Design review: a nanobody against a sigma-70 region 2 domain protein from Streptomycetaceae

The target is an RNA polymerase sigma-70 region 2 domain-containing protein from Streptomycetaceae; sigma factors help bacterial RNA polymerase recognize promoters. The site is mostly helical and chemically mixed. Target residues Met64, Ala78, Trp82 and Phe83 offer nonpolar and aromatic surface, while His68, His79, His85 and His86 stand among them and want polar partners as well as contact. Arg60 and Arg67 add positive charge, and Asp41 supplies a negative charge at one edge. A binder has to cover the greasy part without leaving the charged and polar groups badly matched.

Target sequence: MNIMTDSLGAGRSVPVAKKQTGIADLQSQYEGKVLALVVRDLAPVDPKAGEGIVMELVTRVWGMAERHAATAGRTTWAHLSWFAHHVVANRQQTAGC

The binder is a nanobody, whose three variable loops (CDR1, CDR2 and CDR3) do most of the reaching. Residues are numbered sequentially along each chain, not by an antibody scheme.

Starting binder sequence: QVQLVETGGGLVQPGGSLKLSCAASGSSISNYGMGWYRQAPGKQRELVATMASNGRTNSEDSVKGRFTISRDNAKNTVYLQMNSLKPEDTAVYYCNALDQRRDDLSYWGQGTQVTVSS

Predicted starting complex, target first:
């Protein structure tokens, strides 16, 4: 997509009736996969983590996805997967001593 | 906050190799998830390879087996070894640091150009 100004480009974005639409389709498509990935990757790192911790990490993944969509462009499964690995790795470093 | 500077780009023939460096300052890279991205002309920026703060690496299918991400914590530097380069790998390559506490994607280098051409 050309993001530069175009002579036809008055009103470059058209509102679509939704508030922040950058990740809604991704959530519909990938919510289950993100959850499953976090559960799988967290198990060897923090085997005693309960559902509350899992959902906290999942919430962080979607927060990063929303921020990426707002600032850095298209967000894909590759990004979601990366964010999931990131929050699990972060848990490992902060859970230890 | 962390500042990132990429180096090592250049012109190379197909089949050749380059090693990119991302030197970080202001904070230790061990506290960040590190990623390499690339953007070819007319295309969206895409994820290429990542290293989580615990050392776990991943690379995208299009570069798997050819590109390797690594780090040297003593030099506070992340690397991308690129082998078997193809014209399709031509892009500006960017380093990104993902802040572990705020999950913040704001830390980008200015990029280094890689051109694969005969």

Structures and outcomes alike are computed, the latter judged from the modelled interfaces; nothing here is measured at the bench. Each round makes one substitution in the parent, the best design so far, and a substitution is carried forward only if the prediction improves.

The first round tests p.Leu98Phe, in CDR3. What it produces, where the target is concerned, is much weaker predicted binding, so the starting design remains the parent. Leu98 sits against the target's Met64, Trp82, Phe83 and His86, and Phe98 meets the same four. Binder Tyr37 even gains hydrogen bonds to His68 and His79, while Ala52 loses its contact with Trp82 and Ser53 its backbone hydrogen bond to Gln93. The larger, flatter ring probably fits this pocket less well than leucine does.

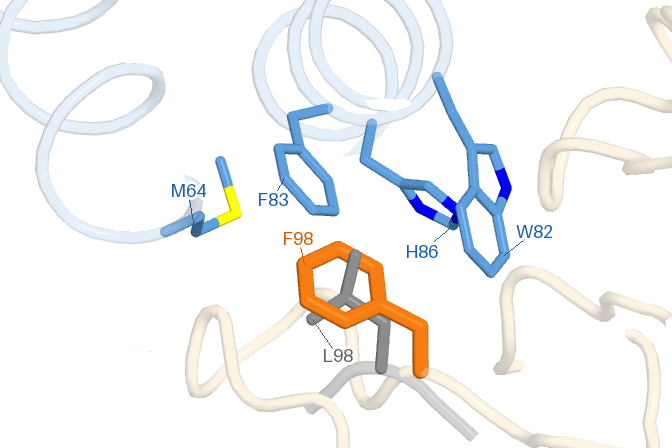
Close-up of p.Leu98Phe with the old side chain gray, the new one orange and target residues Met64, Trp82, Phe83 and His86 blue. Dashes in these pictures mark polar contacts in a single prediction; some don't hold up in repeat predictions, and the text doesn't count them.

The next substitution is p.Arg56Lys, in CDR2. On the matter of this change, predicted binding improves, and Lys56 enters the parent. Arg56 forms a salt bridge with the target's Asp41 and both hydrogen-bonds to and lies against His85; Lys56 keeps only the contact with His85. Elsewhere, Tyr37 gains hydrogen bonds to His68 and His79, and Ala52 moves from Trp82 to His85. Leu47 also leaves Trp82, and Gln44 leaves Arg74. The contacts don't settle why this is better, since the same Tyr37 bonds also appear with the unfavorable Phe98.

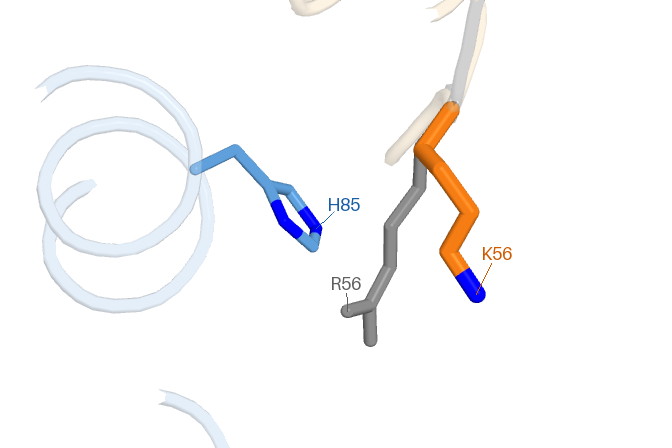
Close-up of p.Arg56Lys, with the old binder laid onto the new pose and target residue His85 drawn.

Then comes p.Asp99Pro, in CDR3. Its consequence is weakened binding, by prediction, and the parent stands. Asp99 makes only slight contact with the target's His86, whereas Pro99 gives His86 a backbone hydrogen bond. The whole pose shifts, however: Asn58 leaves Ala78, and Glu60 loses both its hydrogen bond to and its contact with Thr76. Proline restricts the backbone, which may be what disturbs the loop; the gained bond does not make up for it.

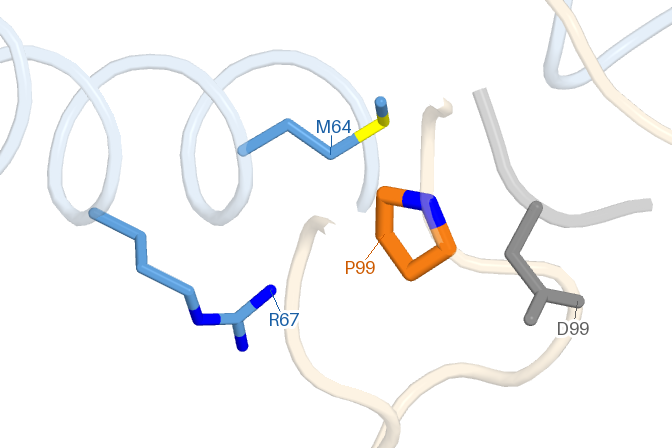
Close-up of p.Asp99Pro, with target residues Met64 and Arg67 drawn.

Four residues further along CDR3, the round tries p.Asp103Met. The modelled interaction made by this variant loses strength against the parent, which is kept. Asp103 is a busy residue: it forms a salt bridge with the target's Arg60, touches Met64, hydrogen-bonds to His86 and gives Arg67 a backbone hydrogen bond. Met103 lies against Arg60, Met64 and Val87 but makes none of those polar links. The likely reason is charge: methionine adds nonpolar contact but cannot pair with an arginine as aspartate does.

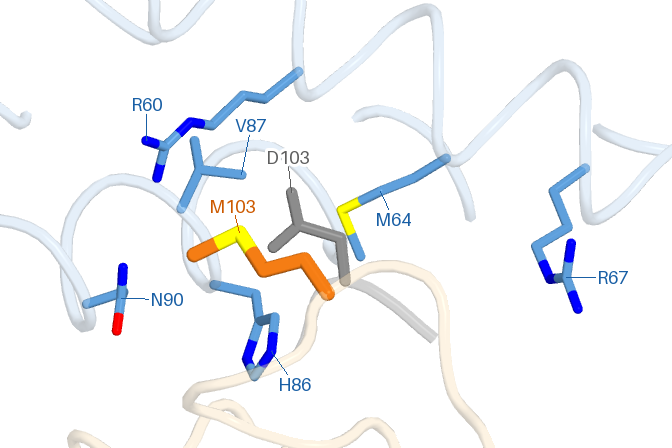
Close-up of p.Asp103Met, with target residues Arg60, Met64, Arg67, His86, Val87 and Asn90 drawn.

In CDR1, the substitution is p.Gly33Arg. Basically, it pushes predicted binding sharply downward, and the parent is unchanged. Gly33 lies close to the target's Trp82 with very little contact. With Arg33 the model finds no placement it can trust, so there are no new contacts to interpret. A long, charged side chain is probably too much for a spot occupied by glycine.

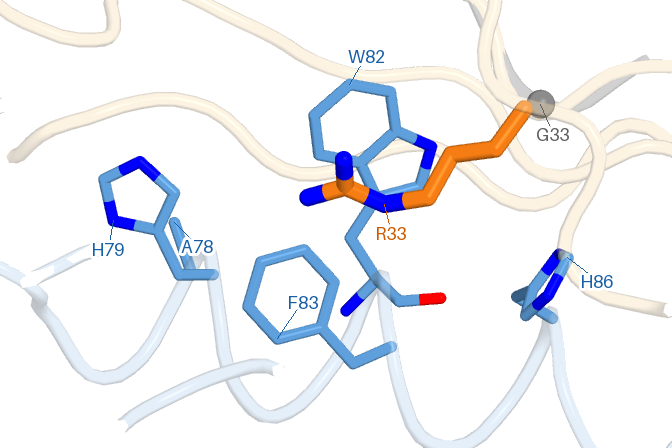
Close-up of p.Gly33Arg laid onto the earlier design's pose, with target residues Ala78, His79, Trp82, Phe83 and His86 drawn.

Position 98 returns with p.Leu98Gly. Taken on its own, this substitution appears to disfavor binding strongly in the prediction, and Leu98 stays. Leucine's contacts with the target's Met64, Trp82, Phe83 and His86 all disappear, and Gly98 holds no lasting contact of its own. Leu105 gains contact with Phe83. The simplest inference is that the site loses a nonpolar side chain it needs, and the neighbor does not replace it.

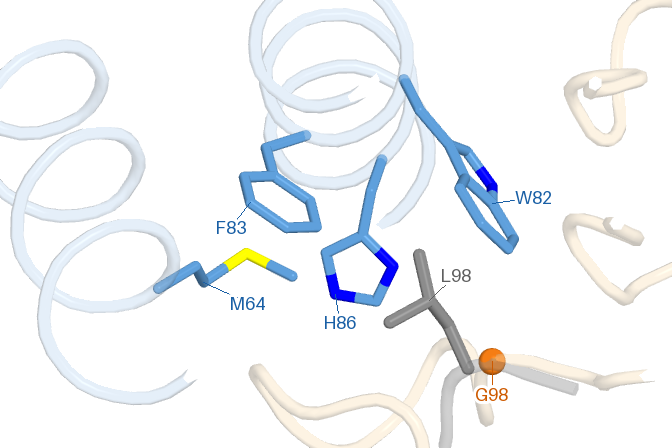
Close-up of p.Leu98Gly, with target residues Met64, Trp82, Phe83 and His86 drawn.

The next round replaces the CDR1 glycine differently, with p.Gly33Pro. What this produces, where the target is concerned, is weaker predicted binding, and Gly33 is retained. Pro33 rests more fully against the target's Trp82 than glycine does, and Met51 gains a backbone hydrogen bond to the same residue. Arg102 loses its backbone hydrogen bond to His86. On contacts alone the result is not clearly explained; a stiffer backbone at this position may carry a cost.

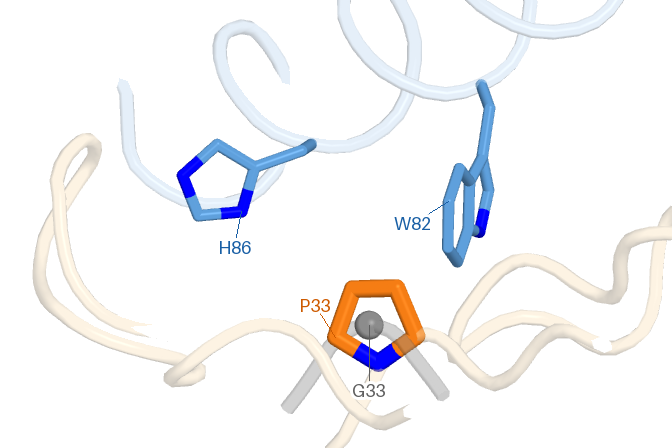
Close-up of p.Gly33Pro, with target residues Trp82 and His86 drawn.

In CDR2, the round examines p.Thr50Asp. On the matter of this substitution, binding suffers in the prediction, and Thr50 remains. Both Thr50 and Asp50 lie against the target's Trp82, and Leu47 now reaches that residue too. Glu60 loses contact with Thr76, and Arg102 its backbone hydrogen bond to His86. A negative charge pressed against a largely nonpolar tryptophan is a plausible reason for the decline.

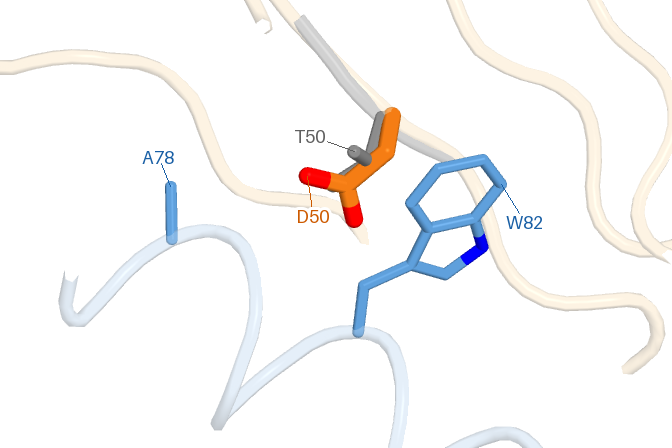
Close-up of p.Thr50Asp, with target residues Ala78 and Trp82 drawn.

Next door is p.Met51Tyr. Its consequence is strengthened binding, as modelled, and Tyr51 joins Lys56 in the parent. Met51 only grazes the target's Trp82, and Tyr51 does the same. No other contact changes, so the interface offers no explanation for the gain.

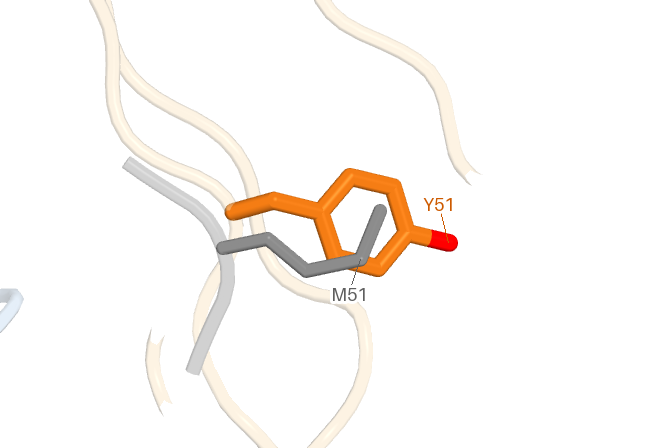
Close-up of p.Met51Tyr, where no target residue is close enough to be drawn.

With Tyr51 in place, p.Gly33Arg is tried again. The predicted interaction made by this variant loses a great deal of strength against the parent, and Gly33 stays. The glycine still makes only slight contact with the target's Trp82, and Arg33 again leaves the model without a dependable pose. The new background does not rescue the substitution, which fits the idea that a large charged group is poorly accommodated here.

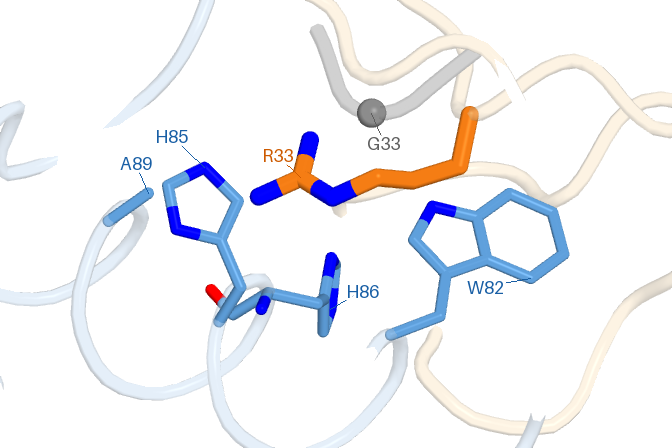
Close-up of p.Gly33Arg in the newer parent, with target residues Trp82, His85, His86 and Ala89 drawn.

Further along the CDR2 segment is p.Asn58Ser. Basically, it pushes predicted binding nowhere, and Asn58 is kept. Asn58 lies against the target's Ala78; the shorter Ser58 makes no lasting contact. Asp99 gains a backbone hydrogen bond to His86 and Asp104 a contact with Arg67, while Asp103 loses its hydrogen bond to His86 and Leu105 its contact with Trp82. These gains and losses may simply offset one another.

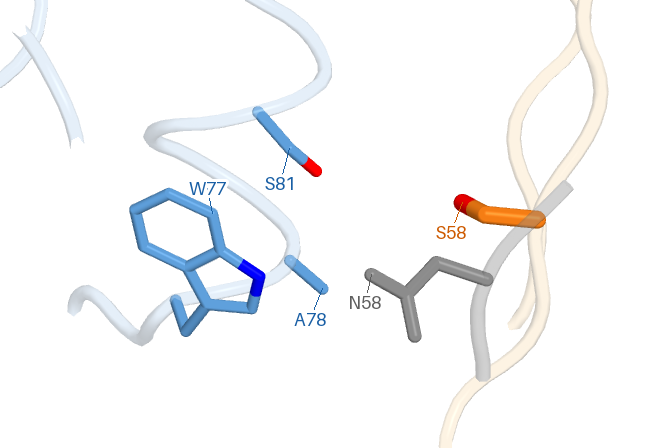
Close-up of p.Asn58Ser, with target residues Trp77, Ala78 and Ser81 drawn.

Back in CDR1, the substitution is p.Gly35Tyr. Taken on its own, it appears to disfavor binding strongly by prediction, and the parent holds. Gly35 has only marginal contact with the target's Trp82, and Tyr35 yields no pose worth relying on. The size of the new side chain is the probable problem.

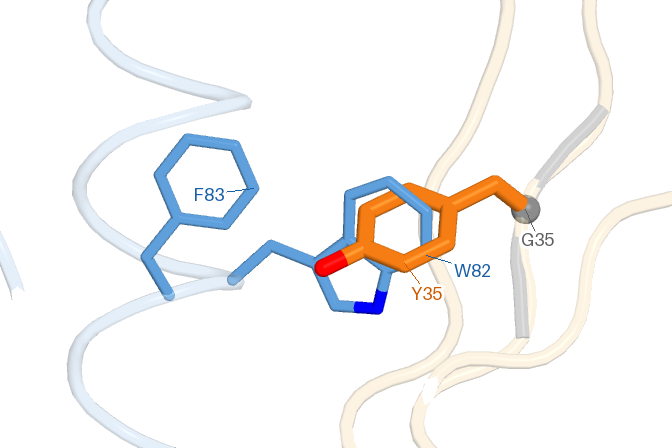
Close-up of p.Gly35Tyr laid onto the earlier design's pose, with target residues Trp82 and Phe83 drawn.

Now p.Leu98Phe is repeated in the improved parent. What it produces, where the target is concerned, is weaker predicted binding, though the drop is less severe than in the original background. Leu98 stays. Phe98 again touches the same target residues as leucine, Met64, Trp82, Phe83 and His86, while Asn54 loses its contact with His85. As before, shape is the likelier issue, since both side chains are nonpolar.

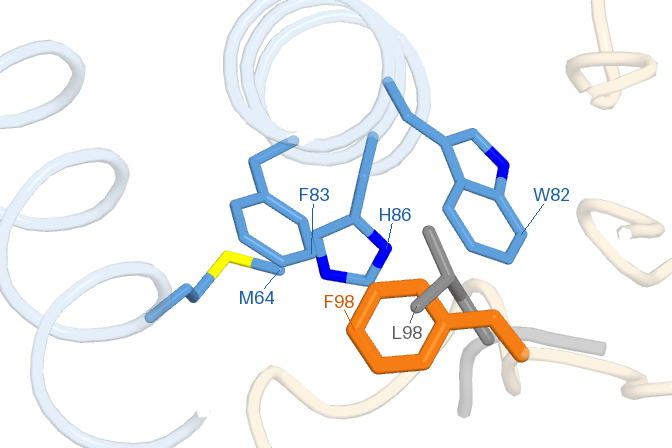
Close-up of p.Leu98Phe in the newer parent, with target residues Met64, Trp82, Phe83 and His86 drawn.

Two residues along CDR3 is p.Gln100Val. On the matter of this substitution, predicted binding improves, and Val100 is carried forward. In the parent, Gln100 has only light contact with the target's His86 and Asn90. Val100 settles against Ala89 and Gln93 and makes a backbone hydrogen bond to Asn90. A compact nonpolar side chain probably suits the surface beside Ala89 better than a polar glutamine.

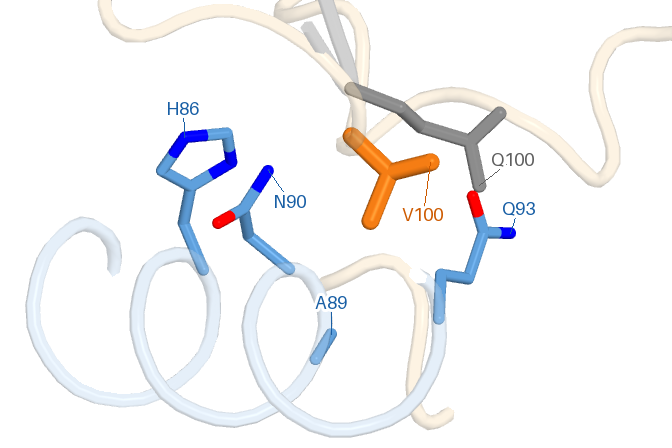
Close-up of p.Gln100Val, with target residues His86, Ala89, Asn90 and Gln93 drawn.

Position 56 is revisited with p.Lys56Glu. Its consequence is preserved binding, by prediction, and Lys56 remains. Lysine lies against the target's His85; Glu56 does so too and adds a hydrogen bond to it, but brings a negative charge near the negative Asp41. The new bond and the like-charge repulsion may roughly cancel.

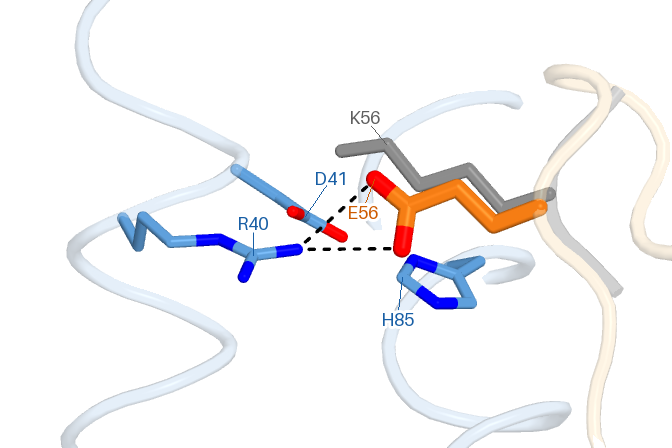
Close-up of p.Lys56Glu, with target residues Arg40, Asp41 and His85 drawn.

The last round makes p.Met34Val, in CDR1. The modelled interaction made by this variant keeps the strength of the parent, and Met34 stays. Both side chains are nonpolar and both just brush the target's Trp82, so little change is unsurprising.

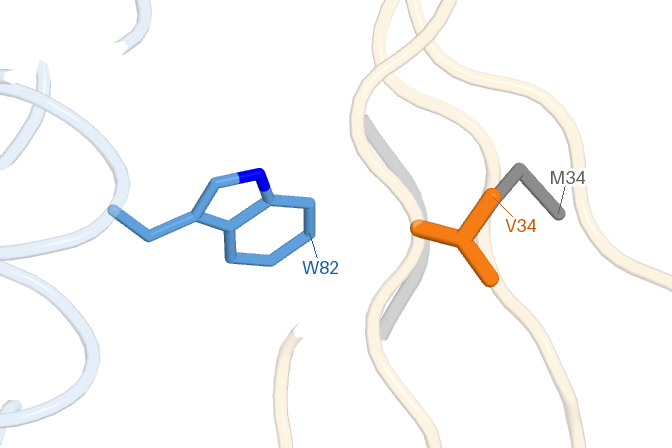
Close-up of p.Met34Val, with target residue Trp82 drawn.

The overall best is therefore the parent carrying p.Met51Tyr/p.Arg56Lys/p.Gln100Val, predicted to be far better than the starting design.

Final binder sequence: QVQLVETGGGLVQPGGSLKLSCAASGSSISNYGMGWYRQAPGKQRELVATYASNGKTNSEDSVKGRFTISRDNAKNTVYLQMNSLKPEDTAVYYCNALDVRRDDLSYWGQGTQVTVSS

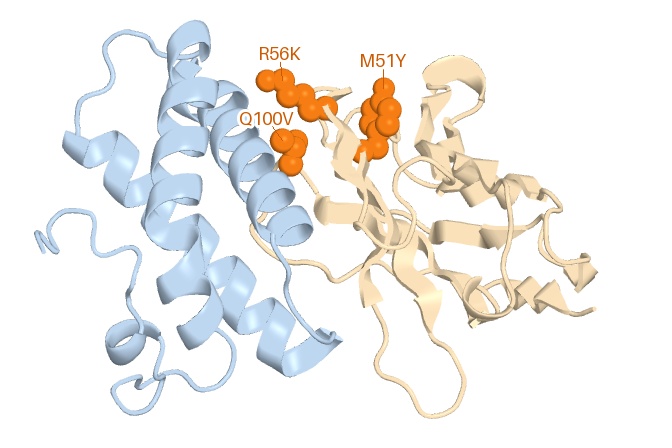
The whole final complex, with the target pale blue, the binder pale orange and the side chains that differ from the start shown as orange spheres.

For this target, the predictions favor a nonpolar center held by polar contacts around it. Leu98 carries the center against Met64, Trp82, Phe83 and His86: removing its side chain is costly, and phenylalanine is worse in both backgrounds. Asp103 is best left acidic, pairing with Arg60. Position 100 favors a small nonpolar residue such as valine. Near Trp82, the predictions favor keeping Gly33 and Gly35 and avoiding a negative charge at position 50; proline at position 99 is also unfavorable. Position 56 is more forgiving: lysine is favored over arginine, yet glutamate does about as well as lysine, so the Asp41 salt bridge does not look essential. Serine at 58 and valine at 34 are tolerated without benefit. Tyrosine at 51 is favored for reasons the contacts do not reveal, so it is a result to keep rather than a rule to generalize.